User: The target is a DUF1772 domain-containing protein from Amycolatopsis: MQVKTGRWARIATVGQAHWFFGNLYEAVVDVPRLTGDRSPGLLTSGSPARYFIPAAPATIASTALALTGSWRDGGDRRAIVTAAAGTAVATGITVHLVRSVNLPLLKEQPDRVRREELAKKWHRANLARLALLILVRFAFRRATADRR

The starting design is a 72-residue minibinder: MTPEQREAIRLTLEHFAPLARLFIAGDDPGADPAQVDADVRRVLDLNLSKARYWLERDPAARDRYLERLRAL

Modelled complex:
Amino acid sequence: MQVKTGRWARIATVGQAHWFFGNLYEAVVDVPRLTGDRSPGLLTSGSPARYFIPAAPATIASTALALTGSWRDGGDRRAIVTAAAGTAVATGITVHLVRSVNLPLLKEQPDRVRREELAKKWHRANLARLALLILVRFAFRRATADRR
Amino acid sequence: MTPEQREAIRLTLEHFAPLARLFIAGDDPGADPAQVDADVRRVLDLNLSKARYWLERDPAARDRYLERLRAL
Repeated sequence: MQVKTGRWARIATVGQAHWFFGNLYEAVVDVPRLTGDRSPGLLTSGSPARYFIPAAPATIASTALALTGSWRDGGDRRAIVTAAAGTAVATGITVHLVRSVNLPLLKEQPDRVRREELAKKWHRANLARLALLILVRFAFRRATADRR
Repeated sequence: MTPEQREAIRLTLEHFAPLARLFIAGDDPGADPAQVDADVRRVLDLNLSKARYWLERDPAARDRYLERLRAL
């Protein structure tokens, strides 16, 4: 139903913006270098590092539901595929960064040289992720726009 | 909440609210301003708990955050 597609699109819009600004905030604060410096305090229950994990699945799910609804309703297929692919790649970057940067910084107590390498990697990949989320936002808006 | 924490939150809202509005609505003339404002508020509220956590528990993160926000 159009009402349900519109509802998922609004939820997804908030989720996409929350994802983007969460990653932007982390870039401004330079979280990877803070994490390497203060690892034990950042791993506690309720830490901000864990806050992001449940929001990403919710955003992915609502995005997928809205794009599915748009596809069934005859929406712009190129915009739908672009938004879906961009979301998938942004998710892959996130999984890669969690596995190759965030977990090593939190668990392995790397020396200063290694921490710097991991932080640089994170910032480069995060910049790509931020760009992808902008692309997703433009494509998603076109994909879910009303056909009046 | 300390004066430094209050300033960090204020600067976050000043810098991020216009960007969130642009990200959500862009230049779309058909966008409902009231809905866009509501969505912006939701996004910033969801991110504020993350900012508040760092600002309250890690003075080095707070000072770095303030320094970078003030440079904007």

Where do they meet?

Advisor: Binder helices 1 and 2 cover a largely hydrophobic helical stretch of the target, including Val14, Ala17, Phe21 and Tyr25. Helix 3 brings two arginines to target Asp30. All structures and binding outcomes here are computed, not measured.

User: What happens to binding when the binder carries glutamine in place of Ile24, methionine in place of Ser49 and tyrosine in place of Trp54?

Advisor: It probably deteriorates sharply. Originally, Ile24 rests on target Thr13 and Ala17, Trp54 on target Tyr25, Val31 and Leu42, and Ser49 grazes target Tyr51. The variant cannot be placed reliably, so the cause is unclear.

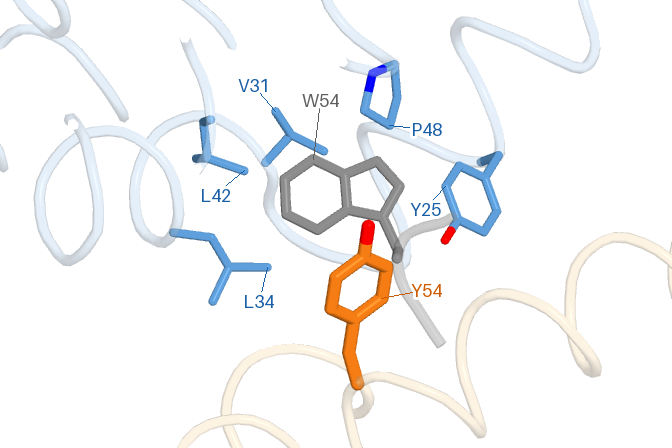
Tyrosine (orange) in place of Trp54 (gray), overlaid on the earlier pose near target Tyr25, Val31 and Leu42 (blue). In every panel, a dashed line is a polar contact in that particular model; some don't hold up in repeat predictions, and the text doesn't count them.

User: Does the variant with methionine in place of Phe16 and tyrosine in place of Arg68 lose affinity?

Advisor: No, predicted affinity is preserved. Met16 keeps target Phe21 but loses target Leu24, while Tyr68 stays against target Val28 without the salt bridge to target Asp30. Those contacts seem dispensable. The starting design remains the current lead.

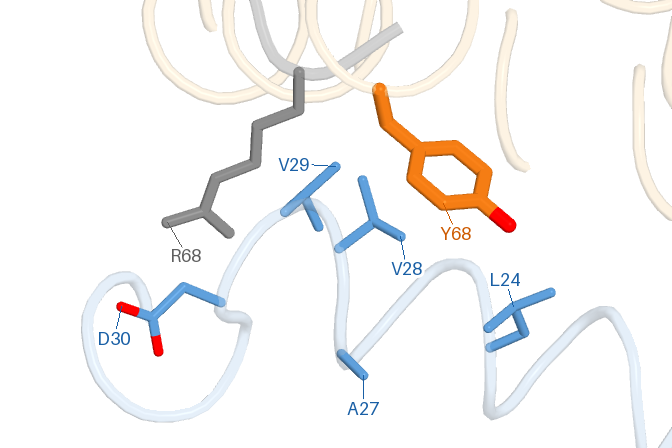
Tyrosine in place of Arg68, near target Val28 and Asp30.

User: Should I expect valine in place of Leu19 and histidine in place of Arg68 to boost binding?

Advisor: No, expect a decline. His68 loses the bridge to target Asp30, but the previous trial tolerates that. Val19 still touches target Phe21, so the contacts offer no clear explanation.

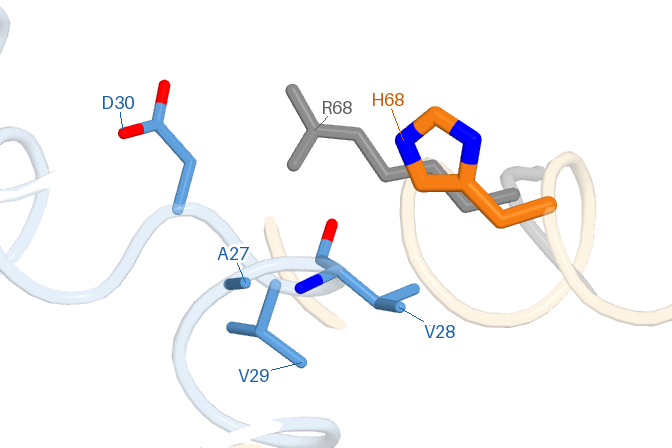
Histidine in place of Arg68, near target Val28 and Asp30.

User: Could tyrosine in place of Val43 cost the binder some grip?

Advisor: Yes, the predicted grip loosens greatly. Val43 nestles against target Val14 and Ala17, where a large ring probably cannot fit, and the variant finds no convincing pose.

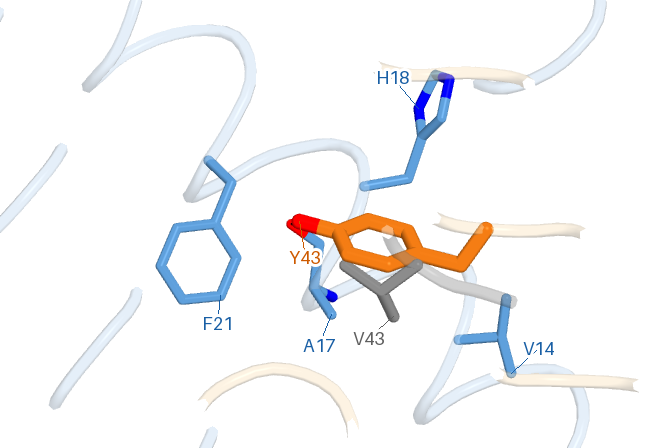
Tyrosine in place of Val43, near target Val14 and Ala17.

User: Would alanine in place of Ser49, tyrosine in place of Trp54 and valine in place of Leu69 tighten or loosen the grip?

Advisor: Neither, by the prediction, so the current lead stands. Position 49 still grazes the target, 69 has no steady contact, and Tyr54 merely brushes target Val31. Tolerance of the smaller ring suggests the first trial's loss involves Gln24 or Met49.

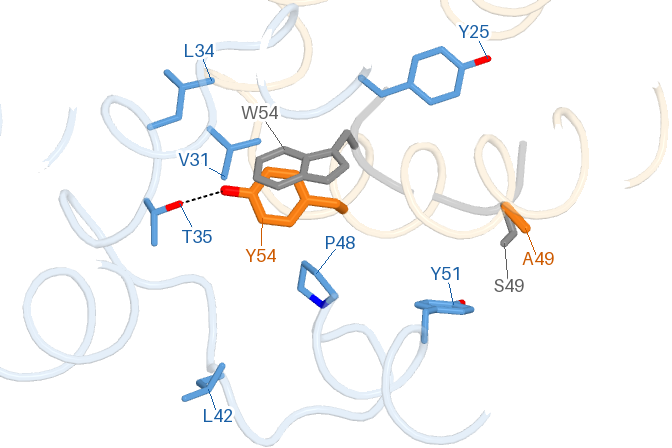
Tyrosine in place of Trp54 and alanine in place of Ser49, near target Val31 and Tyr51.

User: What happens with valine in place of Leu55, tyrosine in place of Asp58 and valine in place of Leu69?

Advisor: Predicted binding improves, making this the current lead. Loop position 58 trades a salt bridge with target Arg38 for a hydrogen bond to the backbone of target Gly46. Val55 now brushes target Tyr25, while Val69 has no lasting contact. No replacement can take sole credit.

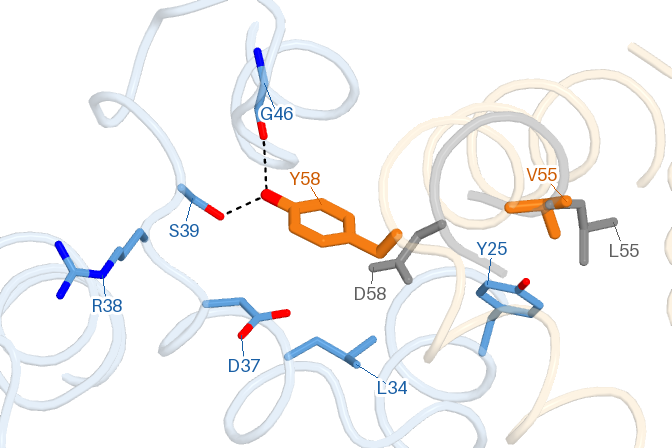
Tyrosine in place of Asp58 and valine in place of Leu55, near target Tyr25, Arg38 and Gly46.

User: Does the binder lose affinity with tyrosine in place of Phe23 and leucine in place of Ala51?

Advisor: No, it gains predicted affinity, and both carry forward. Tyr23 keeps the ring's seat among target Phe20, Phe21, Leu133 and Ile134, adding a hydrogen bond to that leucine's backbone. Leu51 may cover target Tyr25 more fully than alanine. Either could account for the gain.

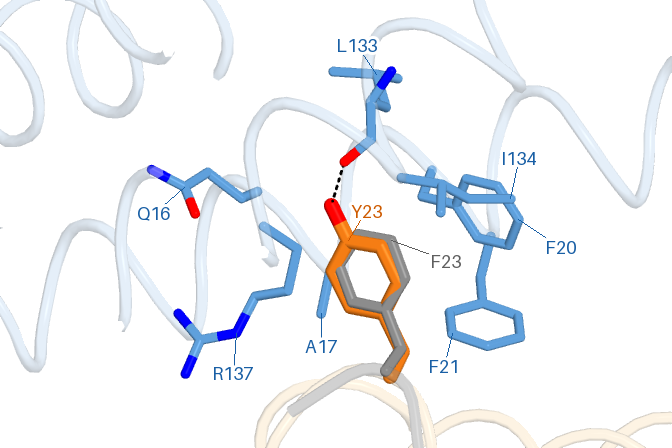
Tyrosine in place of Phe23, near target Phe20, Phe21 and Leu133.

User: Should I expect a boost from asparagine in place of Phe16 and glutamate in place of Arg64?

Advisor: No, expect a steep decline, with no dependable pose. Phe16 lies against target Phe21 and Tyr25, and Arg64 pairs with target Asp30. A polar amide among aromatic rings, or one acid facing another, could be responsible.

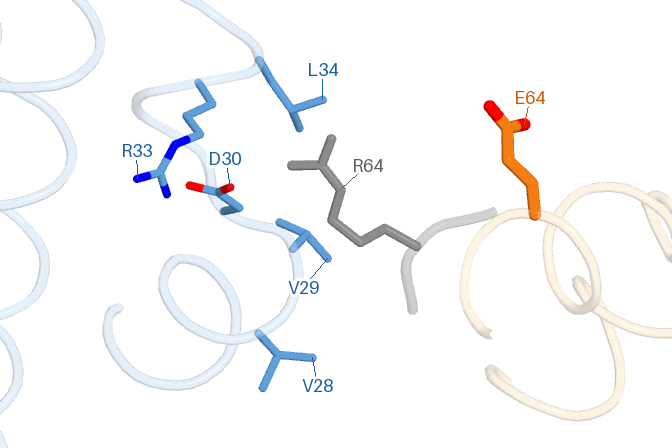
Glutamate in place of Arg64, overlaid on the earlier pose near target Val29 and Asp30.

User: Could valine in place of Ile24 and aspartate in place of Tyr58 cost some grip?

Advisor: Yes, the modelled grip loosens greatly. The shorter Val24 keeps target Thr13 but loses target Ala17. In the current lead, Tyr58 leans on target Leu34 and Arg38, whereas Asp58 holds nothing steadily. Lost packing at either position may matter.

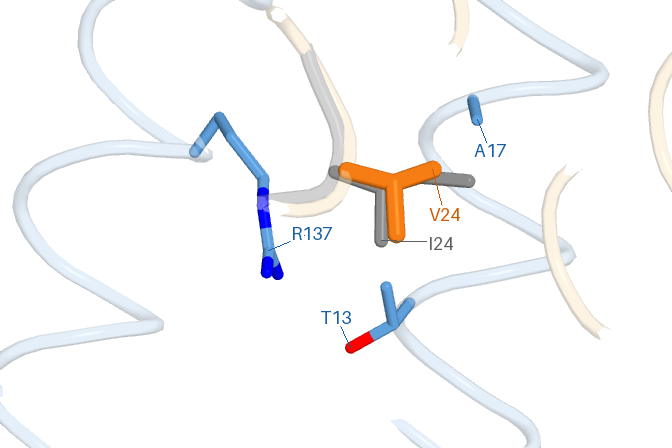
Valine in place of Ile24, near target Thr13 and Ala17.

User: Would leucine in place of Phe16, phenylalanine in place of Tyr23 and serine in place of Asn47 tighten or loosen it?

Advisor: Neither is expected, and the current lead stays. Leu16 retains target Phe21, while positions 23 and 47 lose their hydrogen bonds to the backbones of target Leu133 and Gly22. Both bonds appear expendable, hinting that Leu51 contributes to the earlier gain.

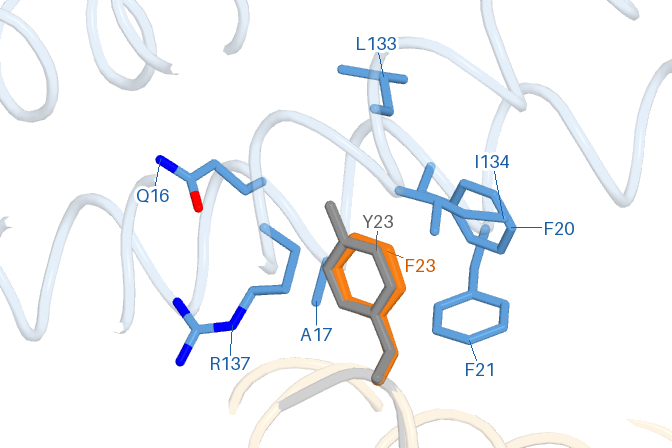
Phenylalanine in place of Tyr23, near target Phe21 and Leu133.

User: What happens to binding with leucine in place of Asn47?

Advisor: It is predicted to improve, and this becomes the current lead. Leu47 gives up the hydrogen bond to target Gly22 and settles against target His18 and Phe21. This lone replacement suggests that those rings prefer a nonpolar neighbour.

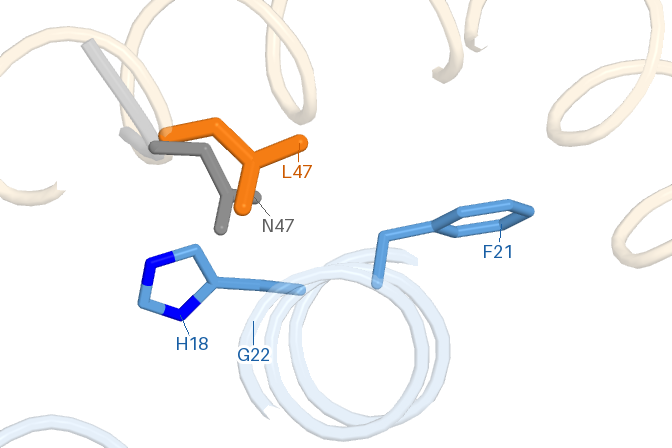
Leucine in place of Asn47, near target His18, Phe21 and Gly22.

User: Does this lead lose affinity with valine in place of Ile24 and aspartate in place of Tyr58?

Advisor: Yes, much predicted affinity is lost. Val24 again misses target Ala17. Asp58 now forms a salt bridge with target Arg38 but lacks tyrosine's contacts with target Leu34 and Thr35. The charge pair apparently cannot offset the combined losses.

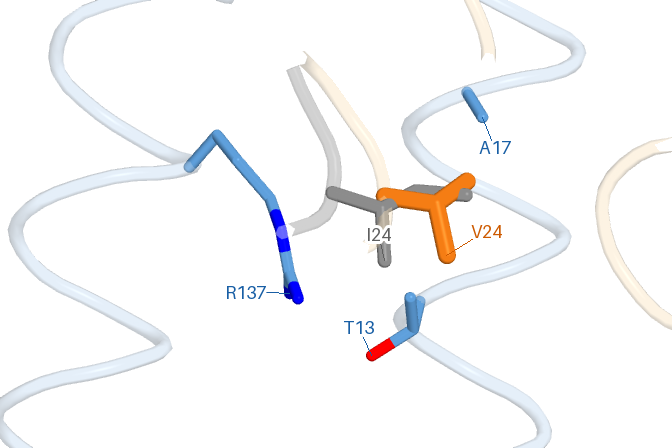
Valine in place of Ile24, near target Thr13, Ala17 and Arg137.

User: Should asparagine in place of Leu47, alanine in place of Leu51 and phenylalanine in place of Trp54 boost binding?

Advisor: No, expect a large decline. Asn47 loses target His18, undoing the recent gain. Ala51 offers target Tyr25 less surface, and Phe54 no longer reaches target Thr35 and Pro48, which may deepen the loss.

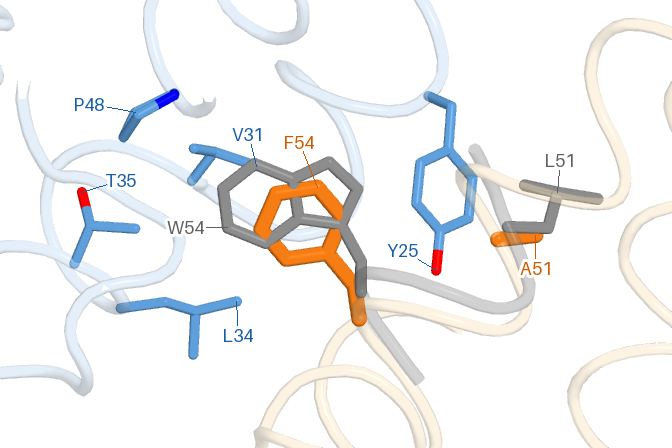
Phenylalanine in place of Trp54 and alanine in place of Leu51, near target Tyr25, Thr35 and Pro48.

User: Could tyrosine in place of Asp39 and lysine in place of Tyr58 cost some grip?

Advisor: Yes, the computed grip is far looser. Tyr39 adds contacts with target Arg10 and Thr13, while Lys58 swaps ring packing for hydrogen bonds to the backbones of target Leu34 and Asp37. Losing that ring may again hurt, though it is not tested alone.

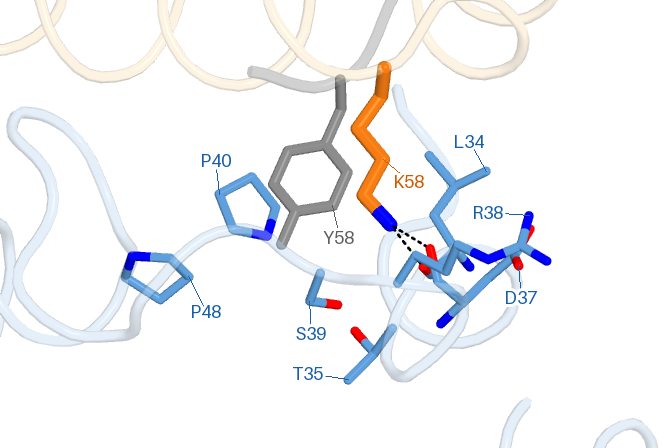
Lysine in place of Tyr58, near target Leu34, Asp37 and Arg38.

User: Would phenylalanine in place of Tyr23, histidine in place of Tyr53 and arginine in place of Trp54 tighten or loosen the grip?

Advisor: Loosen it, according to the prediction. Positions 23 and 53 lose hydrogen bonds to target Leu133 and Gly46. Arg54 gains a salt bridge with target Glu26 but leaves target Val31, Thr35 and Pro48. Since an earlier trial tolerates Phe23, the other two are likelier causes.

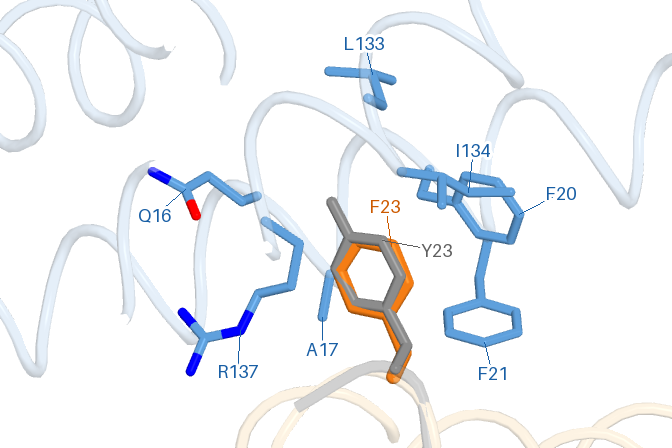
Phenylalanine in place of Tyr23, near target Leu133 and Arg137.

User: What happens with arginine in place of Ala25, alanine in place of Leu47 and phenylalanine in place of Leu51?

Advisor: Predicted binding deteriorates, despite new salt bridges from binder Asp27 and Asp28 to target Arg141. Position 25 still only skims that arginine, and 51 stays on target Tyr25. Ala47 loses target His18 and Phe21, a plausible cause.

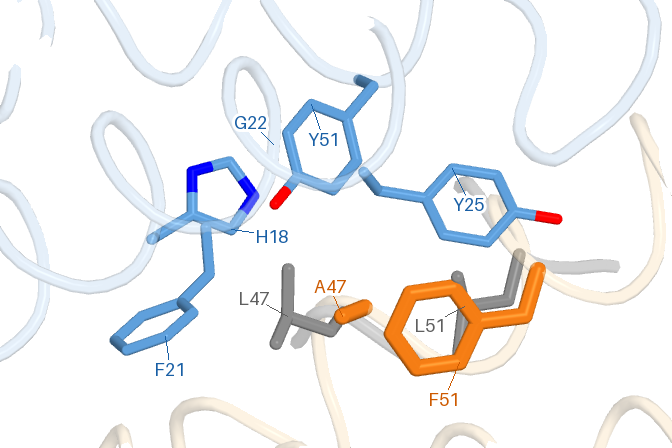
Alanine in place of Leu47 and phenylalanine in place of Leu51, near target His18, Phe21 and Tyr25.

User: Which design is best overall?

Advisor: The one carrying Tyr23, Leu47, Leu51, Val55, Tyr58 and Val69: MTPEQREAIRLTLEHFAPLARLYIAGDDPGADPAQVDADVRRVLDLLLSKLRYWVERYPAARDRYLERVRAL

It is predicted to bind far better than the start, with a confidently modelled interface.

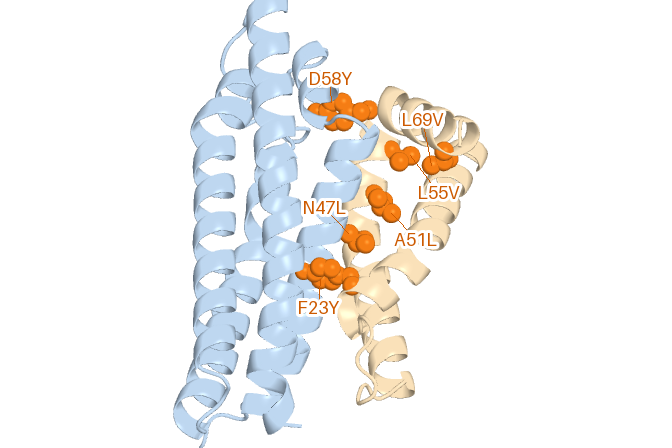
The final complex, with the target pale blue, the binder pale orange and changed side chains as orange spheres.

User: What does this target want from a binder?

Advisor: The predictions favor well-fitted hydrophobic side chains along the target helix from Thr13 to Tyr25. On the binder, that means an aromatic ring at 23, isoleucine at 24, a nonpolar residue at 16, compact valine at 43 and leucines at 47 and 51. Further along, they favor aromatics at 53, 54 and 58, with Arg64 facing target Asp30.

They disfavor bulk at 43, asparagine at 16 or 47, charges at 54 or 58, and an acid at 64. Only positions 43 and 47 are tested alone, so the other preferences are inferred from combined replacements.